# Recognition of a RidA family protein by a minibinder

A protein surface that mixes charged and nonpolar groups sets a binder two tasks: to cover the hydrocarbon, and to compensate any charge it takes out of water. This site on a bacterial RidA family protein offers an exposed strand, with helices and loops nearby that carry arginines, acidic side chains and aromatic rings.

Target sequence: MKLEKDTRLFGVPWEDYPYVQASRVGETLYLSGQIAHDESGEIVGIGDMAAQMRQAYRNIGRLLAEYGASFDQIVDEMTFVTDMEAALACATEVRRDAYGGDPVVTSTLLQVAGLAFPDLLVEIRCTARLA

Starting minibinder, 75 residues: GEKKLFAILDAMMKLFPDYSIVLVQFRENGKPVVRLSFWDANDTDFNDKILFAIDLPKSEFTKENAVKATLEALQ

In silico complex, binder last:
Amino acid sequence: MKLEKDTRLFGVPWEDYPYVQASRVGETLYLSGQIAHDESGEIVGIGDMAAQMRQAYRNIGRLLAEYGASFDQIVDEMTFVTDMEAALACATEVRRDAYGGDPVVTSTLLQVAGLAFPDLLVEIRCTARLA
Amino acid sequence: GEKKLFAILDAMMKLFPDYSIVLVQFRENGKPVVRLSFWDANDTDFNDKILFAIDLPKSEFTKENAVKATLEALQ
Repeated sequence: MKLEKDTRLFGVPWEDYPYVQASRVGETLYLSGQIAHDESGEIVGIGDMAAQMRQAYRNIGRLLAEYGASFDQIVDEMTFVTDMEAALACATEVRRDAYGGDPVVTSTLLQVAGLAFPDLLVEIRCTARLA
Repeated sequence: GEKKLFAILDAMMKLFPDYSIVLVQFRENGKPVVRLSFWDANDTDFNDKILFAIDLPKSEFTKENAVKATLEALQ
């Protein structure tokens, strides 16, 4: 039985980096981990955990909007950070701002040794339900 | 291929600086499609909305066609 996928690639060259930014399977939407790049591909908020979290969530919001969804459809998030103390200092405020209130999602926060690029402080992975 | 897509995106961003533009690639009826989604460049809301989008078959995605489609969408 073949799995039907509605996949979309946002900004990252498909052929140079073999993954998609979003994949819808039935009513479940899988988002690749989002980092603090802006629309031109520049990493913003260097040295600033809160700024990087805000940009990552903004990128998540734009992926959701391409499927007609919003933060209300997120059911699970995983957050990977390089500095746990910095993350804990800002995550509550940033997440309340992003979700428009206290988030109603399952959540994992992990410290990792590094992310794909040396200036990255945070990467956020979300799964959403569209119905 | 993808260097051409990003060069076109960069040109569109310079031509339409009031917008934040996101390039999206997907398939429609098995055929590759390129979308440019236009967002308010000054809106930093986490839940901002797409203002409009243009879709072109990837084989027809050129700077000229992207400009024409964008100008038509702005009418």

All complexes here are modeled, and all binding outcomes are predicted rather than measured. Each mutant is compared with the parent, the best design up to that point, and every replacement is in the binder.

## 1. Asp48 to Glu

Asp48, in a binder loop, forms a salt bridge with target Arg62. Swap in Glu and the design is predicted to bind more strongly, so this mutant becomes the parent.

Glu48 keeps the bridge, and binder Ile50 gains contact with target Ala65. The extra methylene may let the charges pair while the loop settles more comfortably.

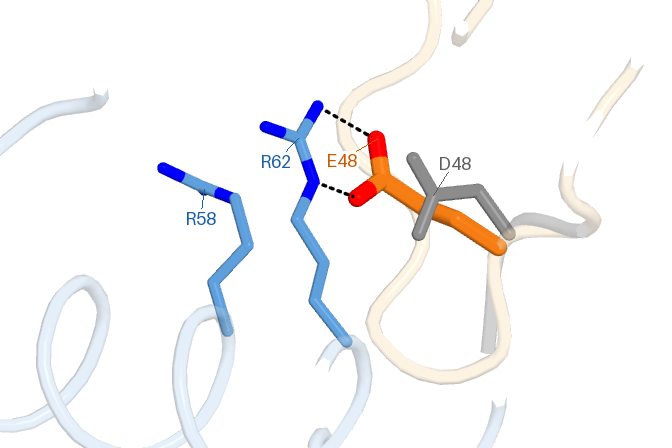
Asp48 to Glu, with the old side chain in gray, the new one in orange, and target Arg58 and Arg62 in blue. Here and below, any dashes link polar atoms that lie close in one sampled model; a bond that most other predictions lack is treated as absent in the text.

## 2. Val22 to Thr

Val22, on the binder's first strand, only grazes target Phe10 and Arg62. Thr makes the modeled binding far better and is carried forward.

Thr22 lies at the fringe of target Glu39, Arg62 and Glu66. A hydroxyl plausibly suits these charged surroundings better than a methyl, although such light contacts do not explain the size of the gain.

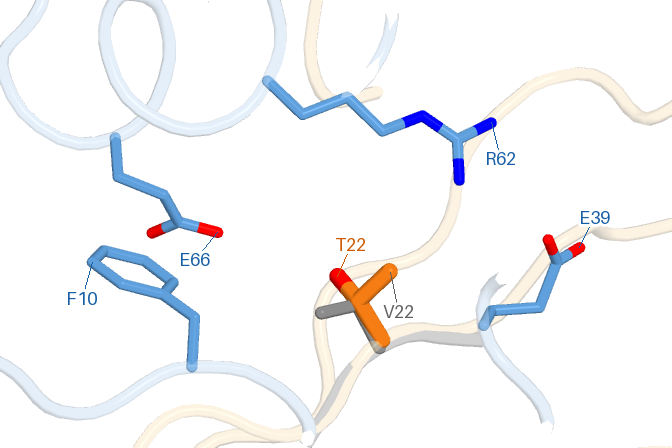
Val22 to Thr, with target Phe10, Glu39, Arg62 and Glu66.

## 3. Met13 to Leu and Gln25 to Val

Met13, in the first helix, brushes target Glu39 and Ser40. Gln25, on the first strand, rests against target Leu9 and shares a backbone hydrogen bond with it. For this mutant, we would expect weaker binding than the parent's.

Leu13 meets target Glu39, while Val25 keeps the backbone bond but loses the packing. Either a nonpolar group beside a carboxylate or the shorter strand residue could be responsible.

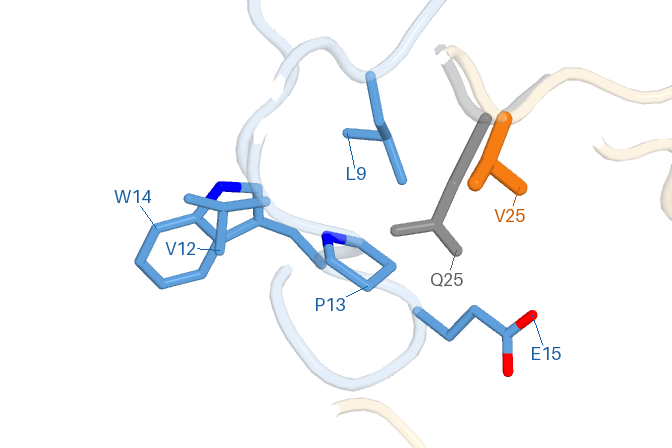
Gln25 to Val, with target Leu9, Val12, Pro13, Trp14 and Glu15.

## 4. Val24 to Met and Phe46 to Asn

Val24, on the first strand, contacts target Arg8, Phe10 and Glu66. Loop residue Phe46 occupies a pocket formed by target Arg54, Tyr57, Arg58, Phe71, Asp97 and Ala98. With Met and Asn swapped in, predicted binding ends up far weaker.

The model gives no reliable placement for this binder, so new contacts cannot be assigned. Losing the ring from the pocket is a likely cause, but Met24 may contribute.

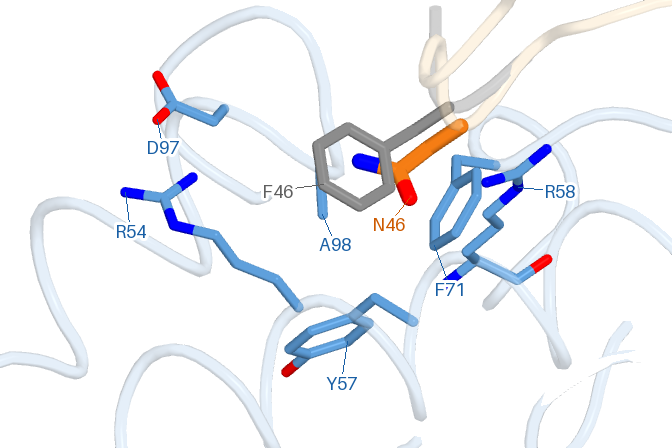
Phe46 to Asn, with target Arg54, Tyr57, Arg58, Phe71, Asp97 and Ala98.

## 5. Phe46 to Tyr

Phe46 sits among the aromatic rings and charged side chains of that same target pocket. Tyr makes little difference to predicted binding, and the parent keeps Phe.

Tyr46 touches the same residues and adds a hydrogen bond to target Arg54, while binder Phe6 loses contact with target Gly11. The new bond may only repay the cost of taking the hydroxyl out of water.

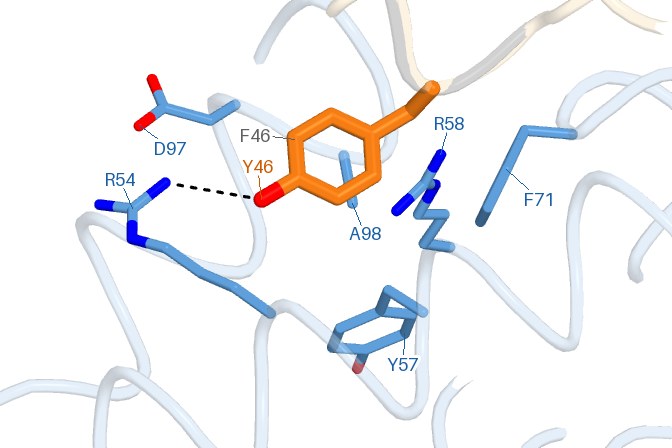
Phe46 to Tyr, with target Arg54, Tyr57, Arg58 and Phe71.

## 6. Phe6 to Lys and Lys58 to Arg

Phe6, in the first helix, covers target Gly11, Val12 and Pro13; the binder's loop residue Lys58 has no lasting partner on the target. We would expect this mutant to bind more strongly than the parent, and both replacements are carried forward.

Lys6 still leans on target Val12 and donates a hydrogen bond to the backbone of target Ser40. Binder Arg58 finds no steady contact. This suggests a benefit from the nonpolar stem and polar tip of Lys6, though neither replacement is tested alone.

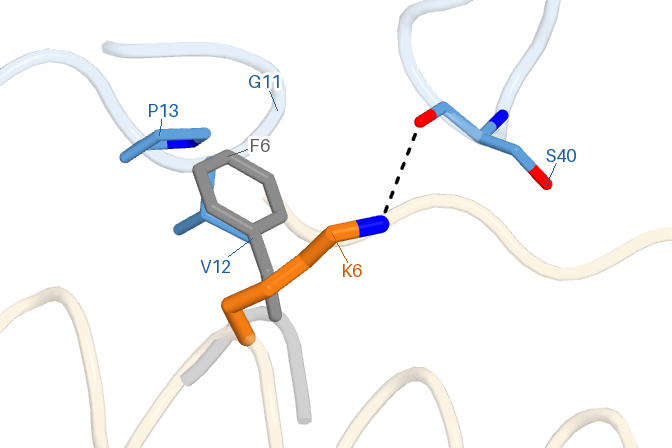
Phe6 to Lys, with target Gly11, Val12, Pro13 and Ser40.

## 7. Glu2 to Lys

Glu2, at the start of the first helix, lies against target Glu15. Swap in Lys and predicted binding ends up much like that of the parent, which is retained.

Lys2 contacts target Glu15 and Asp16, forming a salt bridge with the latter. An ion pair near a chain end may be too mobile and well hydrated to add much.

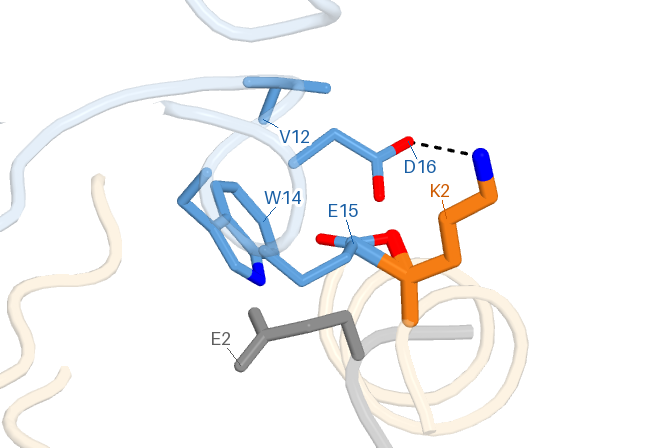
Glu2 to Lys, with target Val12, Trp14, Glu15 and Asp16.

## 8. Leu23 to Ser and Phe46 to Met

Leu23, on the first strand, pairs its backbone with that of target Gly11, and Phe46 fills the pocket. Together, these replacements make the modeled binding worse.

Ser23 preserves the backbone bond. Met46 retains most pocket contacts but misses target Phe71, whose backbone also loses a hydrogen bond from binder Asn47. New contacts elsewhere, with target Trp14 and Arg58, do not compensate. A flexible thioether may fit less well than a ring, although Ser23 could also weaken the strand.

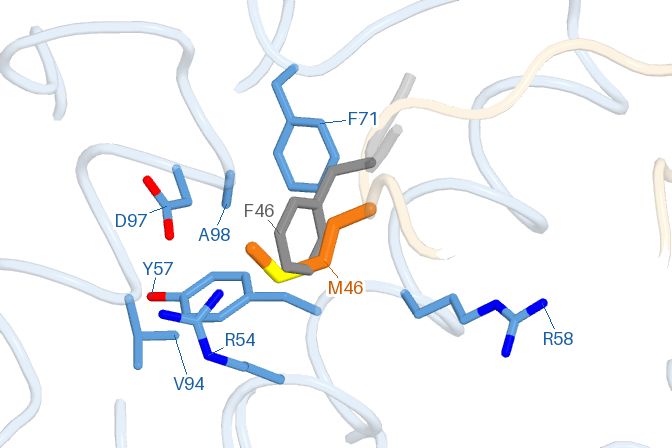
Phe46 to Met, with target Arg54, Tyr57, Arg58, Phe71, Val94, Asp97 and Ala98.

## 9. Glu48 to Asp

In the present parent, Glu48 forms salt bridges with target Arg58 and Arg62. On returning to Asp, we would expect binding to be weaker.

Asp48 makes both bridges, and binder Asp43 gains a backbone hydrogen bond to target Arg58, so the contacts alone do not explain the loss. The result agrees with mutant 1: the longer side chain probably reaches its partners with better geometry.

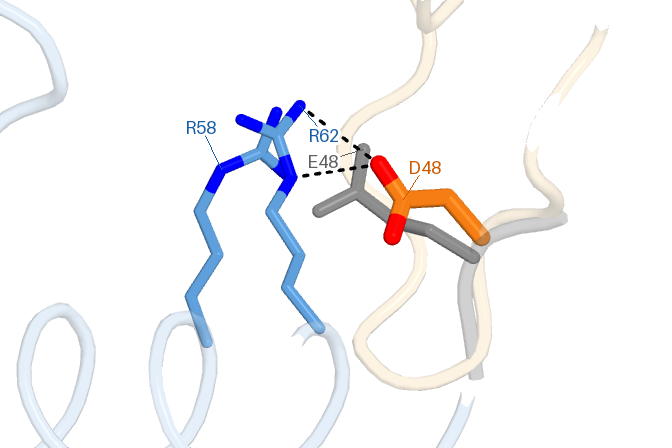
Glu48 to Asp, with target Arg58 and Arg62.

## 10. Leu23 to Val

Leu23 holds target Gly11 through a hydrogen bond between backbones. With Val in its place, the design is predicted to bind about as well as the parent, and Leu stays.

Val23 keeps the bond and adds contact with target Trp14. This position seems to work mainly through its backbone, which either aliphatic residue can support.

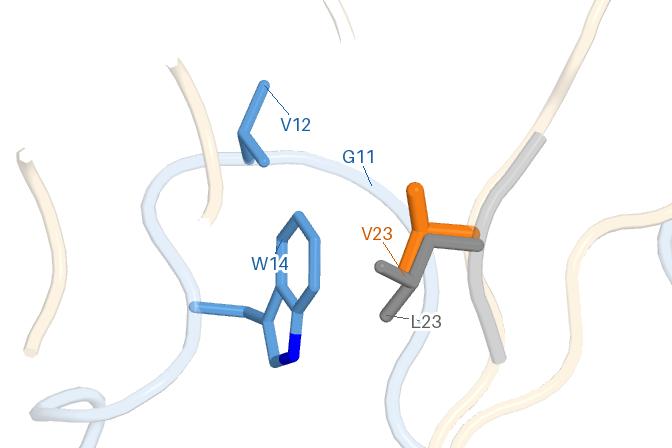
Leu23 to Val, with target Gly11, Val12 and Trp14.

## 11. Lys6 to Val and Gln25 to Ile

Lys6 touches target Val12 and bonds to the backbone of target Ser40, while Gln25 pairs with target Leu9. The two replacements make predicted binding far worse.

Val6 still meets target Val12 but cannot supply the hydrogen bond. Ile25 preserves both packing and backbone pairing. Elsewhere, binder Ile50 leaves target Ala65, and binder Asp43 gains a backbone bond to target Arg58. Loss of the lysine's polar tip may matter, but mutant 3 also removes Gln25 and suffers, so both positions remain suspect.

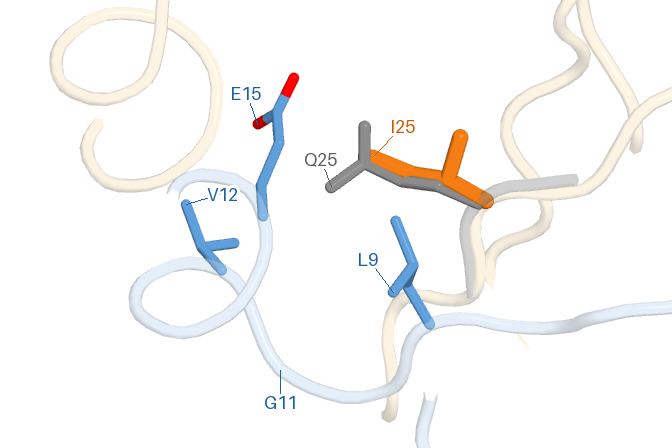
Gln25 to Ile, with target Leu9, Gly11, Val12 and Glu15.

## 12. Val24 to Trp and Glu48 to Pro

Val24 sits against target Arg8, Phe10 and Glu66; Glu48 pairs with target Arg58 and Arg62. For this mutant, expected binding is weaker than the parent's.

Trp24 spreads over target Phe10, Gln21, Leu63 and Glu66, hydrogen bonding to the last. Pro48 touches target Gly61 and Arg62 but forms no salt bridge, and binder Phe46 slips away from target Phe71. The lost charge may outweigh the added packing, or either new residue may displace the loop.

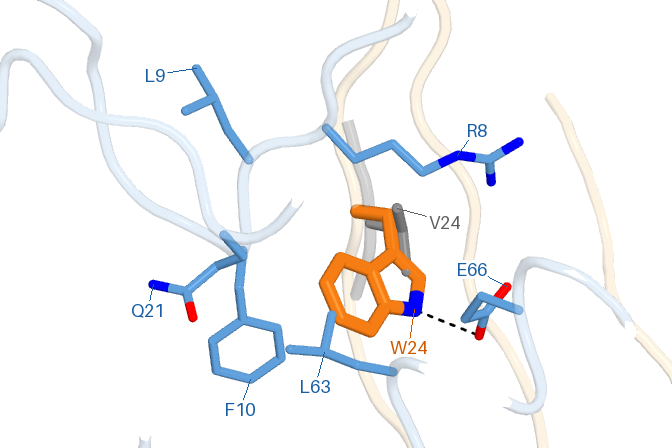
Val24 to Trp, with target Arg8, Phe10, Gln21, Leu63 and Glu66.

## 13. Ser37 to Lys and Trp39 to Gln

On the second strand, Ser37 hydrogen bonds to target Glu66, and Trp39 lies over target Arg62 and Ala65. Swap in Lys and Gln and the model yields a far weaker binder.

Lys37 forms a salt bridge with target Glu66, but Gln39 scarcely reaches target Arg62. That arginine also loses its bonds to binder Ser20 and Glu48, and binder Asn47 releases target Phe71. Despite some new packing elsewhere, the network around the arginine appears to unravel, whether from the missing indole, the added positive charge or both.

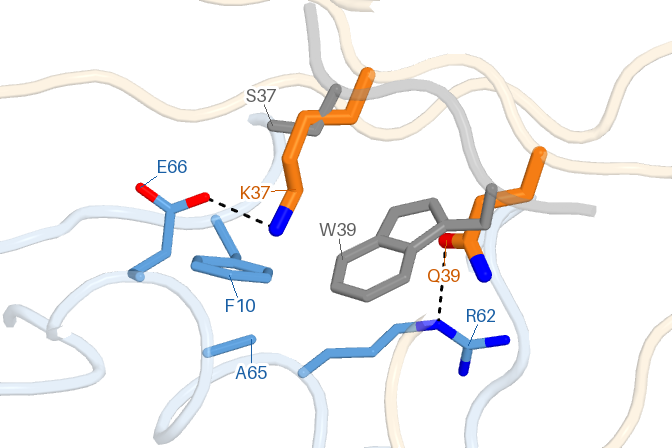
Ser37 to Lys and Trp39 to Gln, with target Phe10, Arg62, Ala65 and Glu66.

## 14. Leu9 to Val and Arg35 to Tyr

The binder's Leu9, in the first helix, lightly touches target Val12 and Glu39. Arg35, on the second strand, pairs with target Glu66 but lies near the like charge of target Arg8. These replacements make the computed binding worse.

Val9 has no persistent contact, Tyr35 only skims target Glu66, and binder Asn47 loses its bond to target Phe71. The salt bridge may be worth more than relief from repulsion, though shortening the helix residue could also cost something.

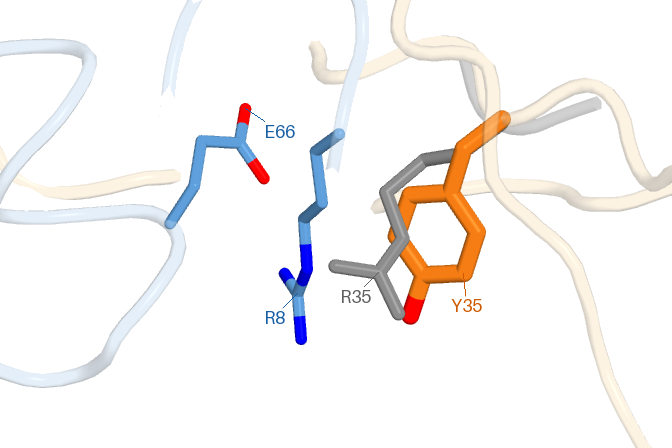
Arg35 to Tyr, with target Arg8 and Glu66.

## 15. Ser20 to Tyr and Glu48 to Ser

Ser20, on the first strand, hydrogen bonds to target Glu39 and Arg62, while Glu48 bridges target Arg58 and Arg62. We would expect this mutant to bind far more weakly than the parent.

Tyr20 rests on the serine's former partners without bonding to them, and Ser48 makes only marginal contact with target Ala65. Binder Lys6 also loses its bond to target Ser40. Depriving target Arg62 of these polar partners together is a likely reason.

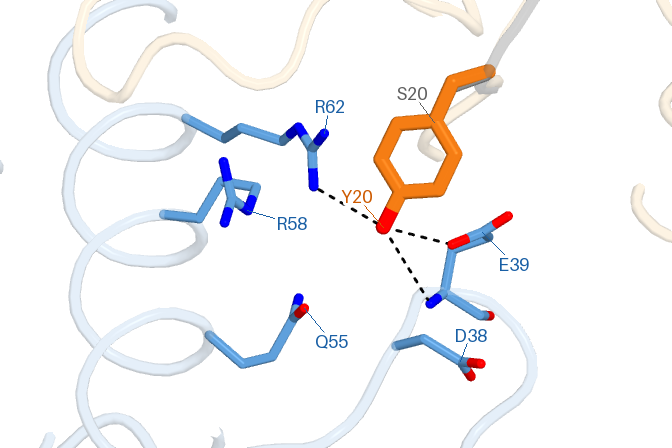
Ser20 to Tyr, with target Asp38, Glu39, Gln55, Arg58 and Arg62.

## 16. Glu2 to Gly and Arg58 to Lys

Glu2 lies against target Glu15, and the binder's Arg58 has no stable contact with the target. With Gly and Lys swapped in, predicted binding ends up stronger, and this mutant becomes the parent.

Target Glu15 now takes a backbone hydrogen bond from binder Gly2, a salt bridge from binder Lys58 and a hydrogen bond from binder Gln25. Binder Thr22 also settles against target Phe10. Removing the side chain at position 2 may admit these partners in a way that reversing its charge does not, but the two replacements cannot be credited separately.

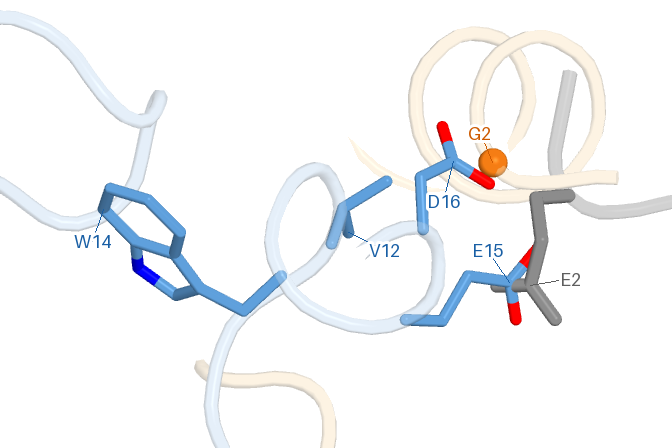
Glu2 to Gly, with target Val12, Trp14, Glu15 and Asp16.

## 17. Asp10 to His and Asn47 to Met

Asp10, in the first helix, just reaches target Ser40, and loop residue Asn47 hydrogen bonds to the backbone of target Phe71. His and Met together make predicted binding worse.

His10 remains peripheral. Met47 touches target Phe71 without the hydrogen bond, and binder Lys6 loses its bond to target Ser40. Nonpolar contact is probably a poor exchange for these links to the target backbone, though either replacement may be at fault.

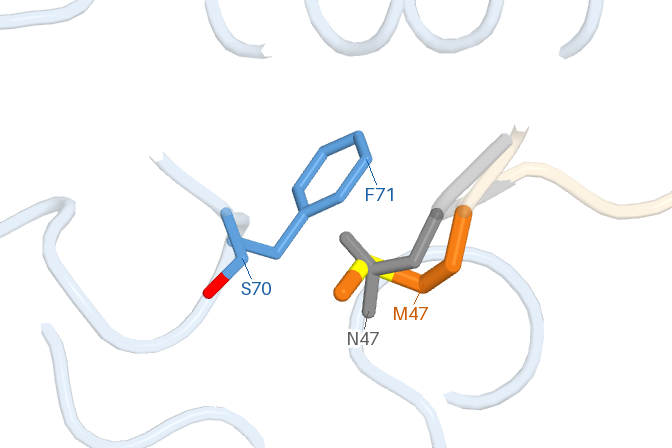
Asn47 to Met, with target Ser70 and Phe71.

## What the target asks of a binder

The best design is mutant 16, predicted to bind far better than the start. It carries Glu2 to Gly, Phe6 to Lys, Val22 to Thr and Asp48 to Glu, with binder position 58 back at Lys.

Final sequence: GGKKLKAILDAMMKLFPDYSITLVQFRENGKPVVRLSFWDANDTDFNEKILFAIDLPKSEFTKENAVKATLEALQ

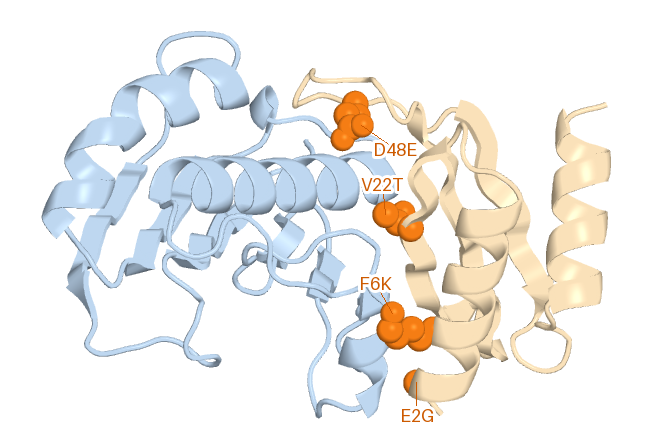
The final complex, with the target in pale blue, the binder in pale orange and side chains that differ from the start as orange spheres.

The predictions favor a binder strand whose positions 23 and 25 pair with the backbone of target Gly11 and Leu9, using Leu or Val at 23 and probably Gln at 25. They also favor an aromatic ring, Phe or Tyr, at binder position 46 to fill the pocket.

Around target Arg62 and Glu66, the clearest preferences are for Thr over Val at binder position 22 and Glu over Asp at 48. Paired replacements suggest keeping binder Ser20, Arg35, Ser37 and Trp39 there too. On similar evidence, the models favor binder Lys6 and Asn47 as donors to the target backbone, and Gly2 with Lys58 beside target Glu15.

The predictions disfavor combinations that remove the ring from the pocket, strip target Arg62 of its partners or trade hydrogen bonds for bulk. An added salt bridge or hydrogen bond does not by itself ensure better predicted binding.